# Editing a minibinder against a C1q domain-containing protein

The starting design is a 64-residue minibinder whose two helices lie across a largely hydrophobic patch of β-strands on its target, a C1q domain-containing protein from Dreissena polymorpha. Every structure and binding effect described here is computed, not measured.

Target sequence: MFIISEQSVPLVIFHALLHTGITKHRLPGNQAVAFKTVLVNEGRGYDPATGNFMASVAGVYMFTVQYCPDANSYVYLEITHEGKPLQRSKHFNKDTEVCVSMQAFAKVAMGEKVWVRSLSSGDIWLYQRESYQWNSFAGFLVHL

Starting design: EDIEEIIEVLYQFLSRAKASLRKAKRKTKESGSAKNKKFIKLLEKMLKKIEQHLKIYKKKLAKQ

Predicted structure:
Amino acid sequence: MFIISEQSVPLVIFHALLHTGITKHRLPGNQAVAFKTVLVNEGRGYDPATGNFMASVAGVYMFTVQYCPDANSYVYLEITHEGKPLQRSKHFNKDTEVCVSMQAFAKVAMGEKVWVRSLSSGDIWLYQRESYQWNSFAGFLVHL
Amino acid sequence: EDIEEIIEVLYQFLSRAKASLRKAKRKTKESGSAKNKKFIKLLEKMLKKIEQHLKIYKKKLAKQ
């Protein structure tokens, strides 16, 4: 009998931000949000050109999104799995520095995609500070 | 991938998972929802996995 150790479960983790170097981001409505500054992409599942995570390992994942609406901005976002919602969050920021987060667990099969999309009908405006991870998309393989 | 950056992101996931777990446990005490029990289990699995990876990657960093 052979006992398989916990080391056989791979690390799959990604963490991406909106493009660094600017503080205000205008993004189109009803489209995927591409987080183009990749901090970590272990497992190489995240594609900054599309904003998609594609699972090379089937399993239960946790996804988290933080978004920071600009002042006087309404932002409505969805974590999307193969076109279907995992979680939605909307927030209107009147005049403060505010960030909100949402998260979801999902069973994701090999080759399936998860992304963030705007559900707003028009452009959305997001605020980002260079010293903080204000607008981010991240994911983590929890178990097989 | 940079080992140091992987460790930093793992710590960020650890911090979020611990905070979410505390919040979920408070809500369960208030309501007793079965939905929160499954969510708590997932968060606990996530914490354990993060700690396992941190142990591995910290050893890798020490060897550099």

On helix 1, binder Phe13 settles among target Ile13, Met62, Thr64, Ala138, Gly139 and Phe140, with binder Ile6, Val9, Leu10 and Arg16 alongside. On helix 2, binder Met46 rests against target Met62, Phe105, Phe140 and Val142. Binder Phe39, Leu42 and Leu43 gather around target Phe105, while binder Lys49, Ile50 and His53 line target Phe140.

Each round edits the binder's best version so far, the incumbent, and is judged against it.

## Round 1: Lys49→Arg

Problem: Does it matter which positive residue occupies this helix 2 position?

Solution: Predicted binding is stronger with Lys49→Arg, which becomes the incumbent. Arginine keeps lysine's contacts with target Val9 and Phe140 and adds a hydrogen bond to the backbone of target Val142. Its longer reach and extra donors plausibly explain the gain.

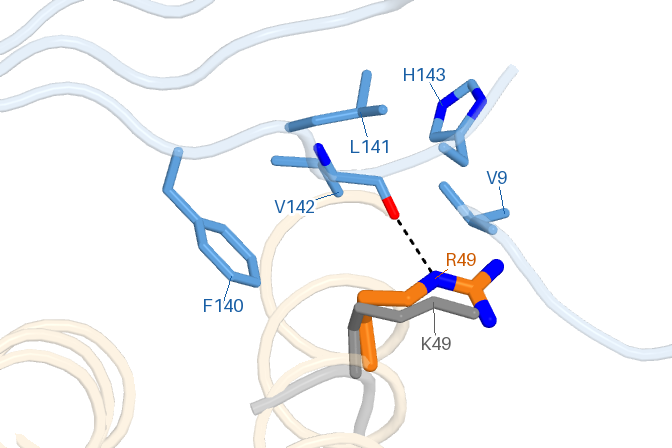
Lys49→Arg near target Val9, Phe140 and Val142, with the old side chain gray, the new one orange and target residues blue. In every panel, a dashed line is a polar contact in that particular model; the discussion ignores those that don't recur across predictions.

## Round 2: Leu10→Phe/Arg16→Asn

Problem: What do a larger hydrophobe and a shorter polar residue do on helix 1?

Solution: Leu10→Phe/Arg16→Asn ranks far worse. Leucine touches target Ile13 and Phe140, whereas phenylalanine trades Phe140 for Leu11. Asparagine gives up arginine's contact with target Thr64. Binder Phe13, Met46 and His53 also lose contacts, suggesting a wider disturbance.

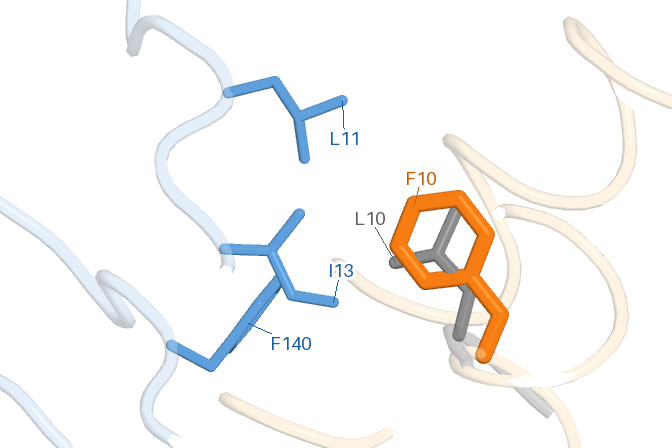
Leu10→Phe beside target Leu11, Ile13 and Phe140.

## Round 3: Glu5→Ala/Leu10→Thr

Problem: How does helix 1 respond to two smaller side chains?

Solution: Glu5→Ala/Leu10→Thr is predicted to bind far more weakly. Position 5 only brushes the target before and after. Threonine, however, loses target Phe140 and just grazes Ile13, so reduced hydrophobic packing is the likelier cause.

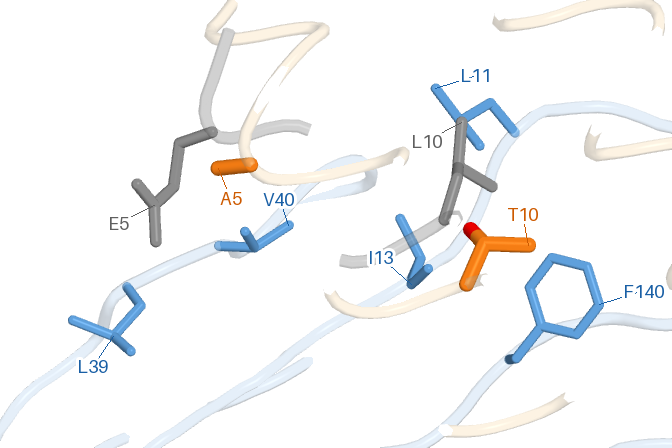
Leu10→Thr and Glu5→Ala with target Ile13, Leu39, Val40 and Phe140.

## Round 4: Phe13→Tyr/Lys45→His

Problem: What follows from adding a hydroxyl on helix 1 and an imidazole on helix 2?

Solution: Phe13→Tyr/Lys45→His underperforms badly in silico. Tyrosine hydrogen-bonds to target His15 but loses Ile13, Gly139 and Phe140, as if its hydroxyl pulls the ring out of its hydrophobic seat. Histidine, like lysine, touches target His143.

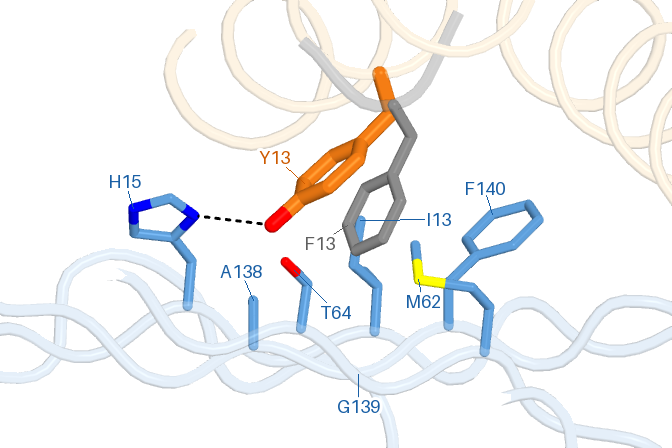
Phe13→Tyr among target Ile13, His15, Met62, Thr64 and Phe140.

## Round 5: Leu43→Ile

Problem: Does moving a side-chain branch on helix 2 make a difference?

Solution: Leu43→Ile ranks about the same, and the incumbent stays. Both isomers lean on target Phe105, so this contact seems undemanding about exact shape.

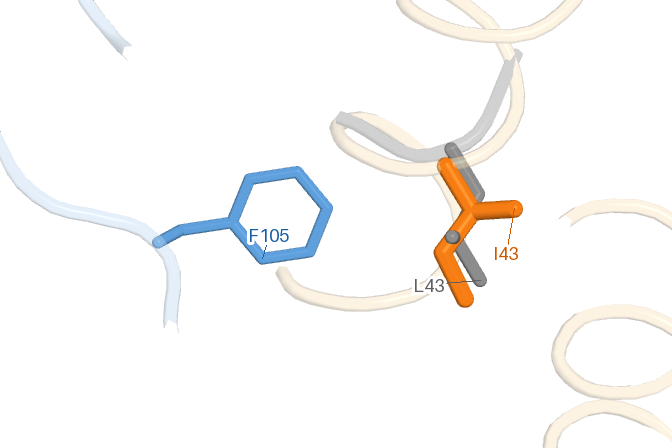
Leu43→Ile against target Phe105.

## Round 6: Glu1→Ser/Gln52→Lys

Problem: What happens when the N-terminus loses an acid and helix 2 gains a base?

Solution: Glu1→Ser/Gln52→Lys outperforms the incumbent in silico and replaces it. Glutamate touches target Val40 and Asn41 and hydrogen-bonds to the backbone of Asn41 and Glu42, but sits near Glu42's negative charge. Serine makes no lasting contact. Lysine grazes target Gln7, where glutamine had no stable partner.

Relief of charge repulsion may be the benefit, though neither edit is tested alone. Binder Arg49 loses its bond to target Val142, so that bond is apparently dispensable.

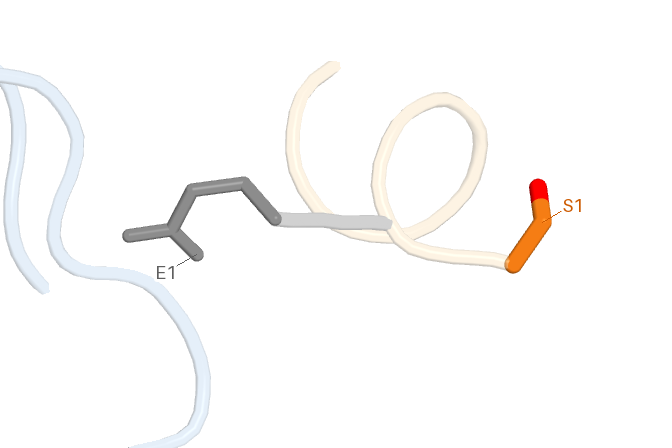
Glu1→Ser, with the old binder laid onto the new pose and no target residue near enough to draw.

## Round 7: Met46→Leu/Ile50→Asn

Problem: How does helix 2 take a branched hydrophobe and a polar amide?

Solution: Met46→Leu/Ile50→Asn is predicted to impair binding severely, and the variant cannot be placed reliably. In the incumbent, methionine threads between target Met62, Phe105, Phe140 and Val142, and isoleucine covers Phe140. Leucine may lack the reach, and asparagine is a poor match for an aromatic face.

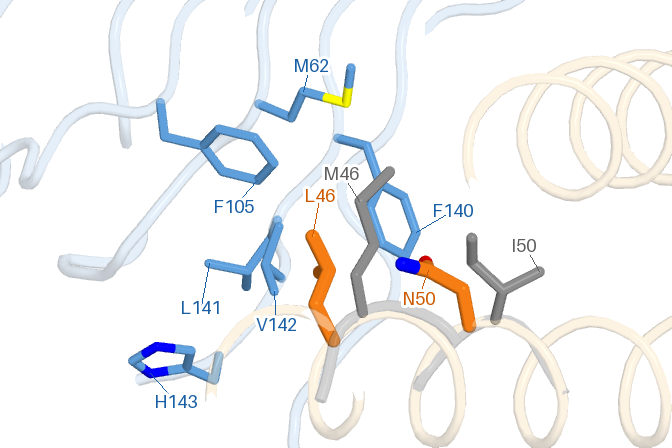
Met46→Leu and Ile50→Asn laid onto the earlier pose, near target Met62, Phe105, Phe140 and Val142.

## Round 8: Ile6→Val/Leu42→Tyr

Problem: What comes of trimming helix 1 while adding a ring to helix 2?

Solution: Predicted binding is much weaker with Ile6→Val/Leu42→Tyr. Valine keeps isoleucine's contact with target Glu42, and tyrosine keeps leucine's with target Phe105 while adding Val60. The contacts do not explain the drop.

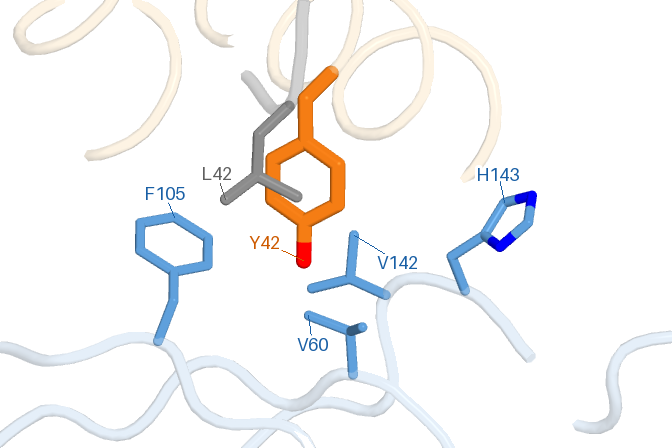
Leu42→Tyr beside target Val60, Phe105, Val142 and His143.

## Round 9: Val9→Asn/Phe13→Tyr

Problem: What is the effect of polar groups on successive turns of helix 1?

Solution: Val9→Asn/Phe13→Tyr ranks far worse, with no dependable pose. Valine had covered target Ile13, His15 and Val40, next to phenylalanine's seat. Burying an amide and a hydroxyl here probably costs too much in lost hydration.

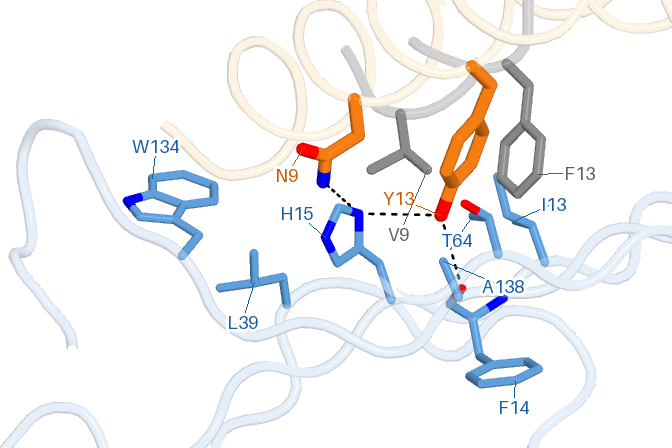
Phe13→Tyr and Val9→Asn near target Ile13, His15, Thr64 and Ala138.

## Round 10: Phe13→Met/Leu42→Lys

Problem: How do two flexible side chains, one neutral and one charged, fare?

Solution: Phe13→Met/Leu42→Lys is predicted to bind much more weakly. Methionine retains most of the ring's partners but loses target Ile13, and lysine leaves target Phe105. The pose shifts, bringing binder Asp2 near the like-charged target Glu42. Either edit could be responsible.

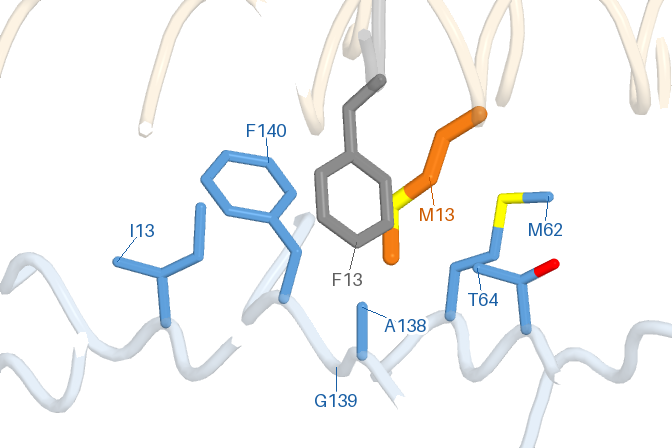
Phe13→Met among target Ile13, Met62, Thr64, Ala138 and Phe140.

## Round 11: Phe13→Tyr/Leu42→Lys

Problem: What if that same lysine accompanies an aromatic residue at position 13?

Solution: Phe13→Tyr/Leu42→Lys also underperforms heavily in silico, and its placement is uncertain. The hydrophobes that met target Phe140 and Phe105 both acquire polar tips, which may loosen both helices at once.

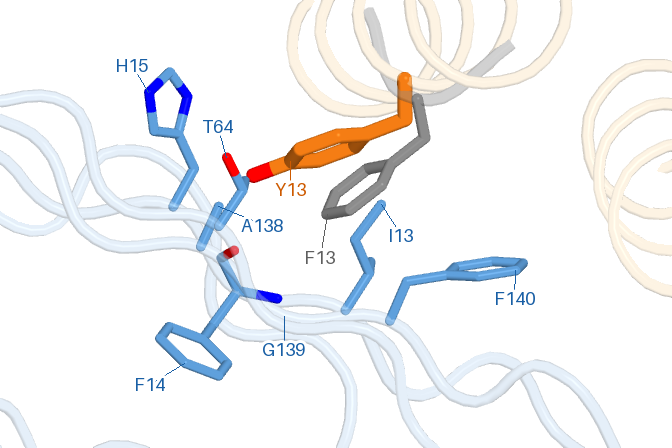
Phe13→Tyr laid onto the earlier pose, near target Ile13, His15, Thr64 and Phe140.

## Round 12: Lys45→Phe/Met46→Arg

Problem: What does moving a positive charge one step along helix 2, with a ring in its old place, do?

Solution: Predicted binding is far weaker for Lys45→Phe/Met46→Arg, and no trustworthy pose emerges. Lysine had touched only target His143. Arginine would put a charge in methionine's hydrophobic site by target Met62 and Phe105, making it the stronger suspect.

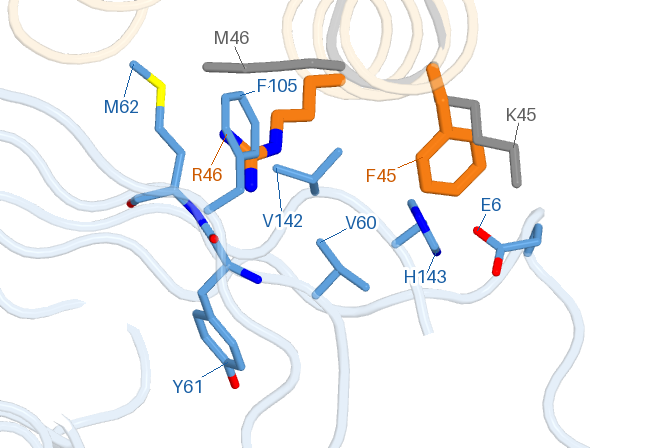
Met46→Arg and Lys45→Phe laid onto the earlier pose, near target Met62, Phe105, Val142 and His143.

## Round 13: Leu10→Trp/Leu43→Tyr

Problem: What happens when a leucine on each helix turns aromatic?

Solution: Leu10→Trp/Leu43→Tyr ranks much worse and finds no convincing placement. Tryptophan may overfill leucine's space between target Ile13 and Phe140. Tyrosine's effect beside target Phe105 cannot be separated from that.

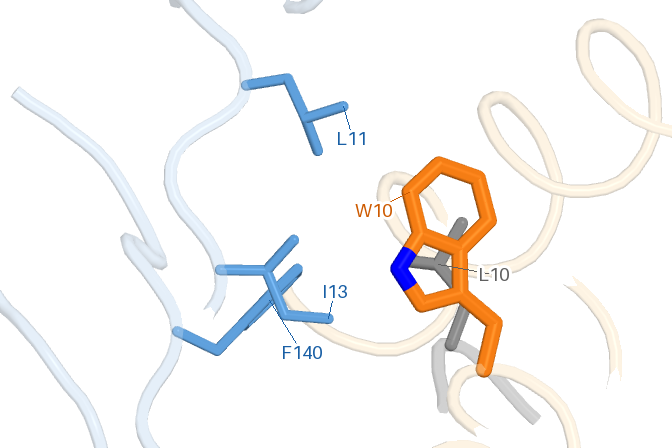
Leu10→Trp beside target Leu11, Ile13 and Phe140.

## Round 14: Val9→Met/Leu43→Phe

Problem: How does a larger, purely nonpolar pair compare?

Solution: Predicted binding is essentially unchanged by Val9→Met/Leu43→Phe, so the incumbent stays. Methionine keeps target His15 and Val40 but loses Ile13, while phenylalanine keeps target Phe105 and adds Gln103. Binder Ser20 gains a hydrogen bond to target Gln103, but binder Leu10 loses its packing. Gains and losses may cancel.

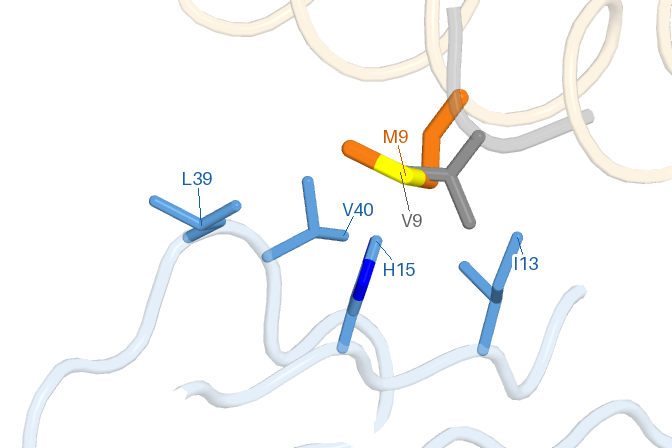
Val9→Met near target Ile13, His15, Leu39 and Val40.

## Round 15: Lys45→Thr/His53→Trp

Problem: What results from shortening one helix 2 side chain and enlarging another?

Solution: Lys45→Thr/His53→Trp is predicted to bind more tightly and becomes the incumbent. Threonine preserves the contact with target His143. Tryptophan keeps histidine's partners, target Leu11 and Phe140, and extends to Pro10. Elsewhere, binder Arg16 gains a hydrogen bond to target Ser101, and binder Ile6 and Leu42 reach target Val40 and Val60, respectively. The broad indole plausibly suits this nonpolar loop, though the edits share the credit.

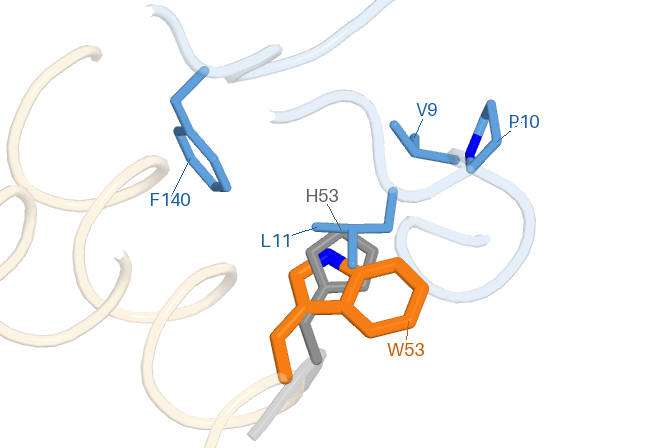
His53→Trp against target Val9, Pro10, Leu11 and Phe140.

## Round 16: Glu5→Ala/Ile50→Phe

Problem: What do a smaller residue on helix 1 and a larger one on helix 2 bring?

Solution: Glu5→Ala/Ile50→Phe is predicted to impair binding greatly. Alanine, like glutamate, skims target Leu39 and Val40. Phenylalanine still meets target Phe140, but binder Leu10 loses both that residue and target Ile13. The ring may crowd its neighbor out, although Glu5→Ala has now appeared in two large drops.

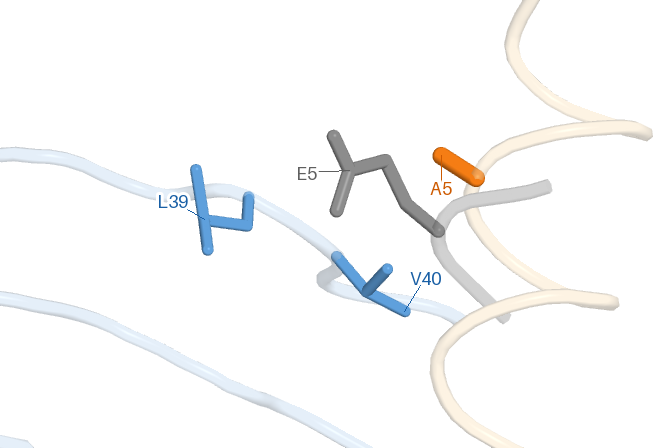
Glu5→Ala near target Leu39 and Val40.

## Round 17: Glu5→Met/Trp53→Met

Problem: How does a methionine on each helix perform?

Solution: Glu5→Met/Trp53→Met ranks worse. Binder Met5 makes fuller contact with target Leu39 and Val40, but binder Met53 keeps only target Leu11, losing Pro10 and Phe140. New hydrogen bonds from binder Arg49 to the backbone of target Val9 and Pro10 do not compensate, which is consistent with the indole's coverage mattering.

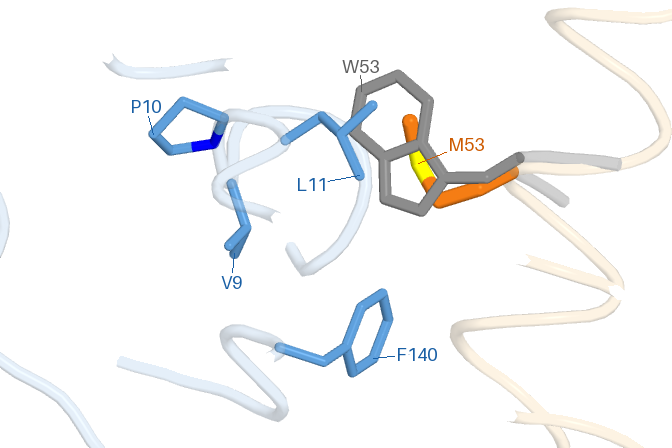
Trp53→Met beside target Val9, Pro10, Leu11 and Phe140.

## Round 18: Phe13→Ala/Arg49→Asp

Problem: What follows from removing a ring and reversing a charge?

Solution: Phe13→Ala/Arg49→Asp underperforms sharply in silico, without a reliable pose. Alanine would leave phenylalanine's seat mostly empty. The incumbent's arginine lies along target Glu6, Val9 and Phe140 and hydrogen-bonds to Glu6's backbone. Aspartate cannot donate that bond and may repel the glutamate.

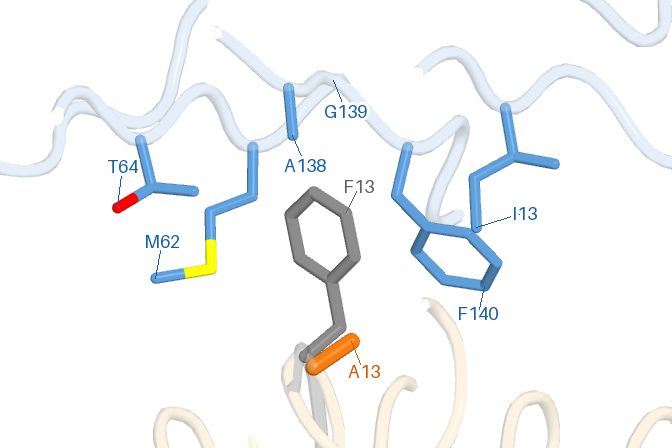
Phe13→Ala laid onto the earlier pose, among target Ile13, Met62, Thr64 and Phe140.

## Round 19: Ile6→Arg/Thr45→Leu

Problem: What if helix 1 gains a charge and helix 2 a hydrophobe?

Solution: Ile6→Arg/Thr45→Leu is predicted to bind far more weakly. Arginine exchanges packing on target Val40 and Glu42 for a salt bridge to Glu42, and leucine adds target Val142 to His143. Meanwhile, binder Leu10 loses target Phe140, and binder Arg16 loses target Ser101 and Gln103. Those losses seem to outweigh the new ion pair.

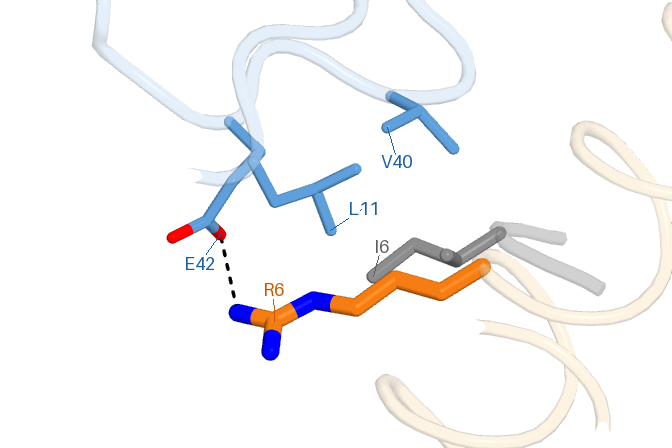
Ile6→Arg near target Leu11, Val40 and Glu42.

## The resulting design

The best design is the round 15 incumbent, carrying Glu1→Ser/Lys45→Thr/Lys49→Arg/Gln52→Lys/His53→Trp. It ranks far better than the start, and its interface is predicted with confidence.

Final design: SDIEEIIEVLYQFLSRAKASLRKAKRKTKESGSAKNKKFIKLLETMLKRIEKWLKIYKKKLAKQ

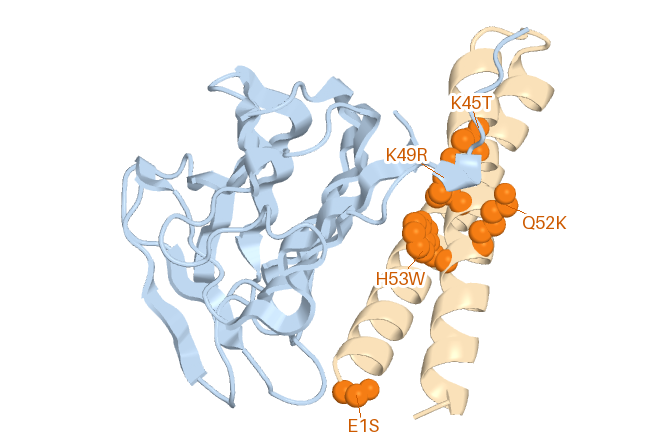
The final complex, with the target pale blue, the binder pale orange and the changed side chains as orange spheres.

## What this target wants from a binder

The predictions favor a closely fitted hydrophobic core: binder Phe13 between target Ile13, Met62 and Phe140, binder Met46 between target Phe105 and Phe140, and medium-sized aliphatic residues at binder positions 6, 10, 42 and 50. Every variant altering these ranks far worse, although always with two edits, so individual blame remains an inference. Binder positions 9 and 43 appear more forgiving of nonpolar replacements.

Around the core, the predictions favor arginine at binder position 49, the only gain isolated by a single edit, and a broad aromatic at 53 against target Pro10, Leu11 and Phe140. Binder Arg16 supplies hydrogen bonds to target Thr64 and Ser101, and a small threonine suffices at 45, beside target His143.

They disfavor polar or charged groups in the core, extra bulk at binder positions 10 and 50, and probably acidic residues near target Glu42. A new hydrogen bond or salt bridge is not expected to pay if it comes at the cost of packing around target Phe140.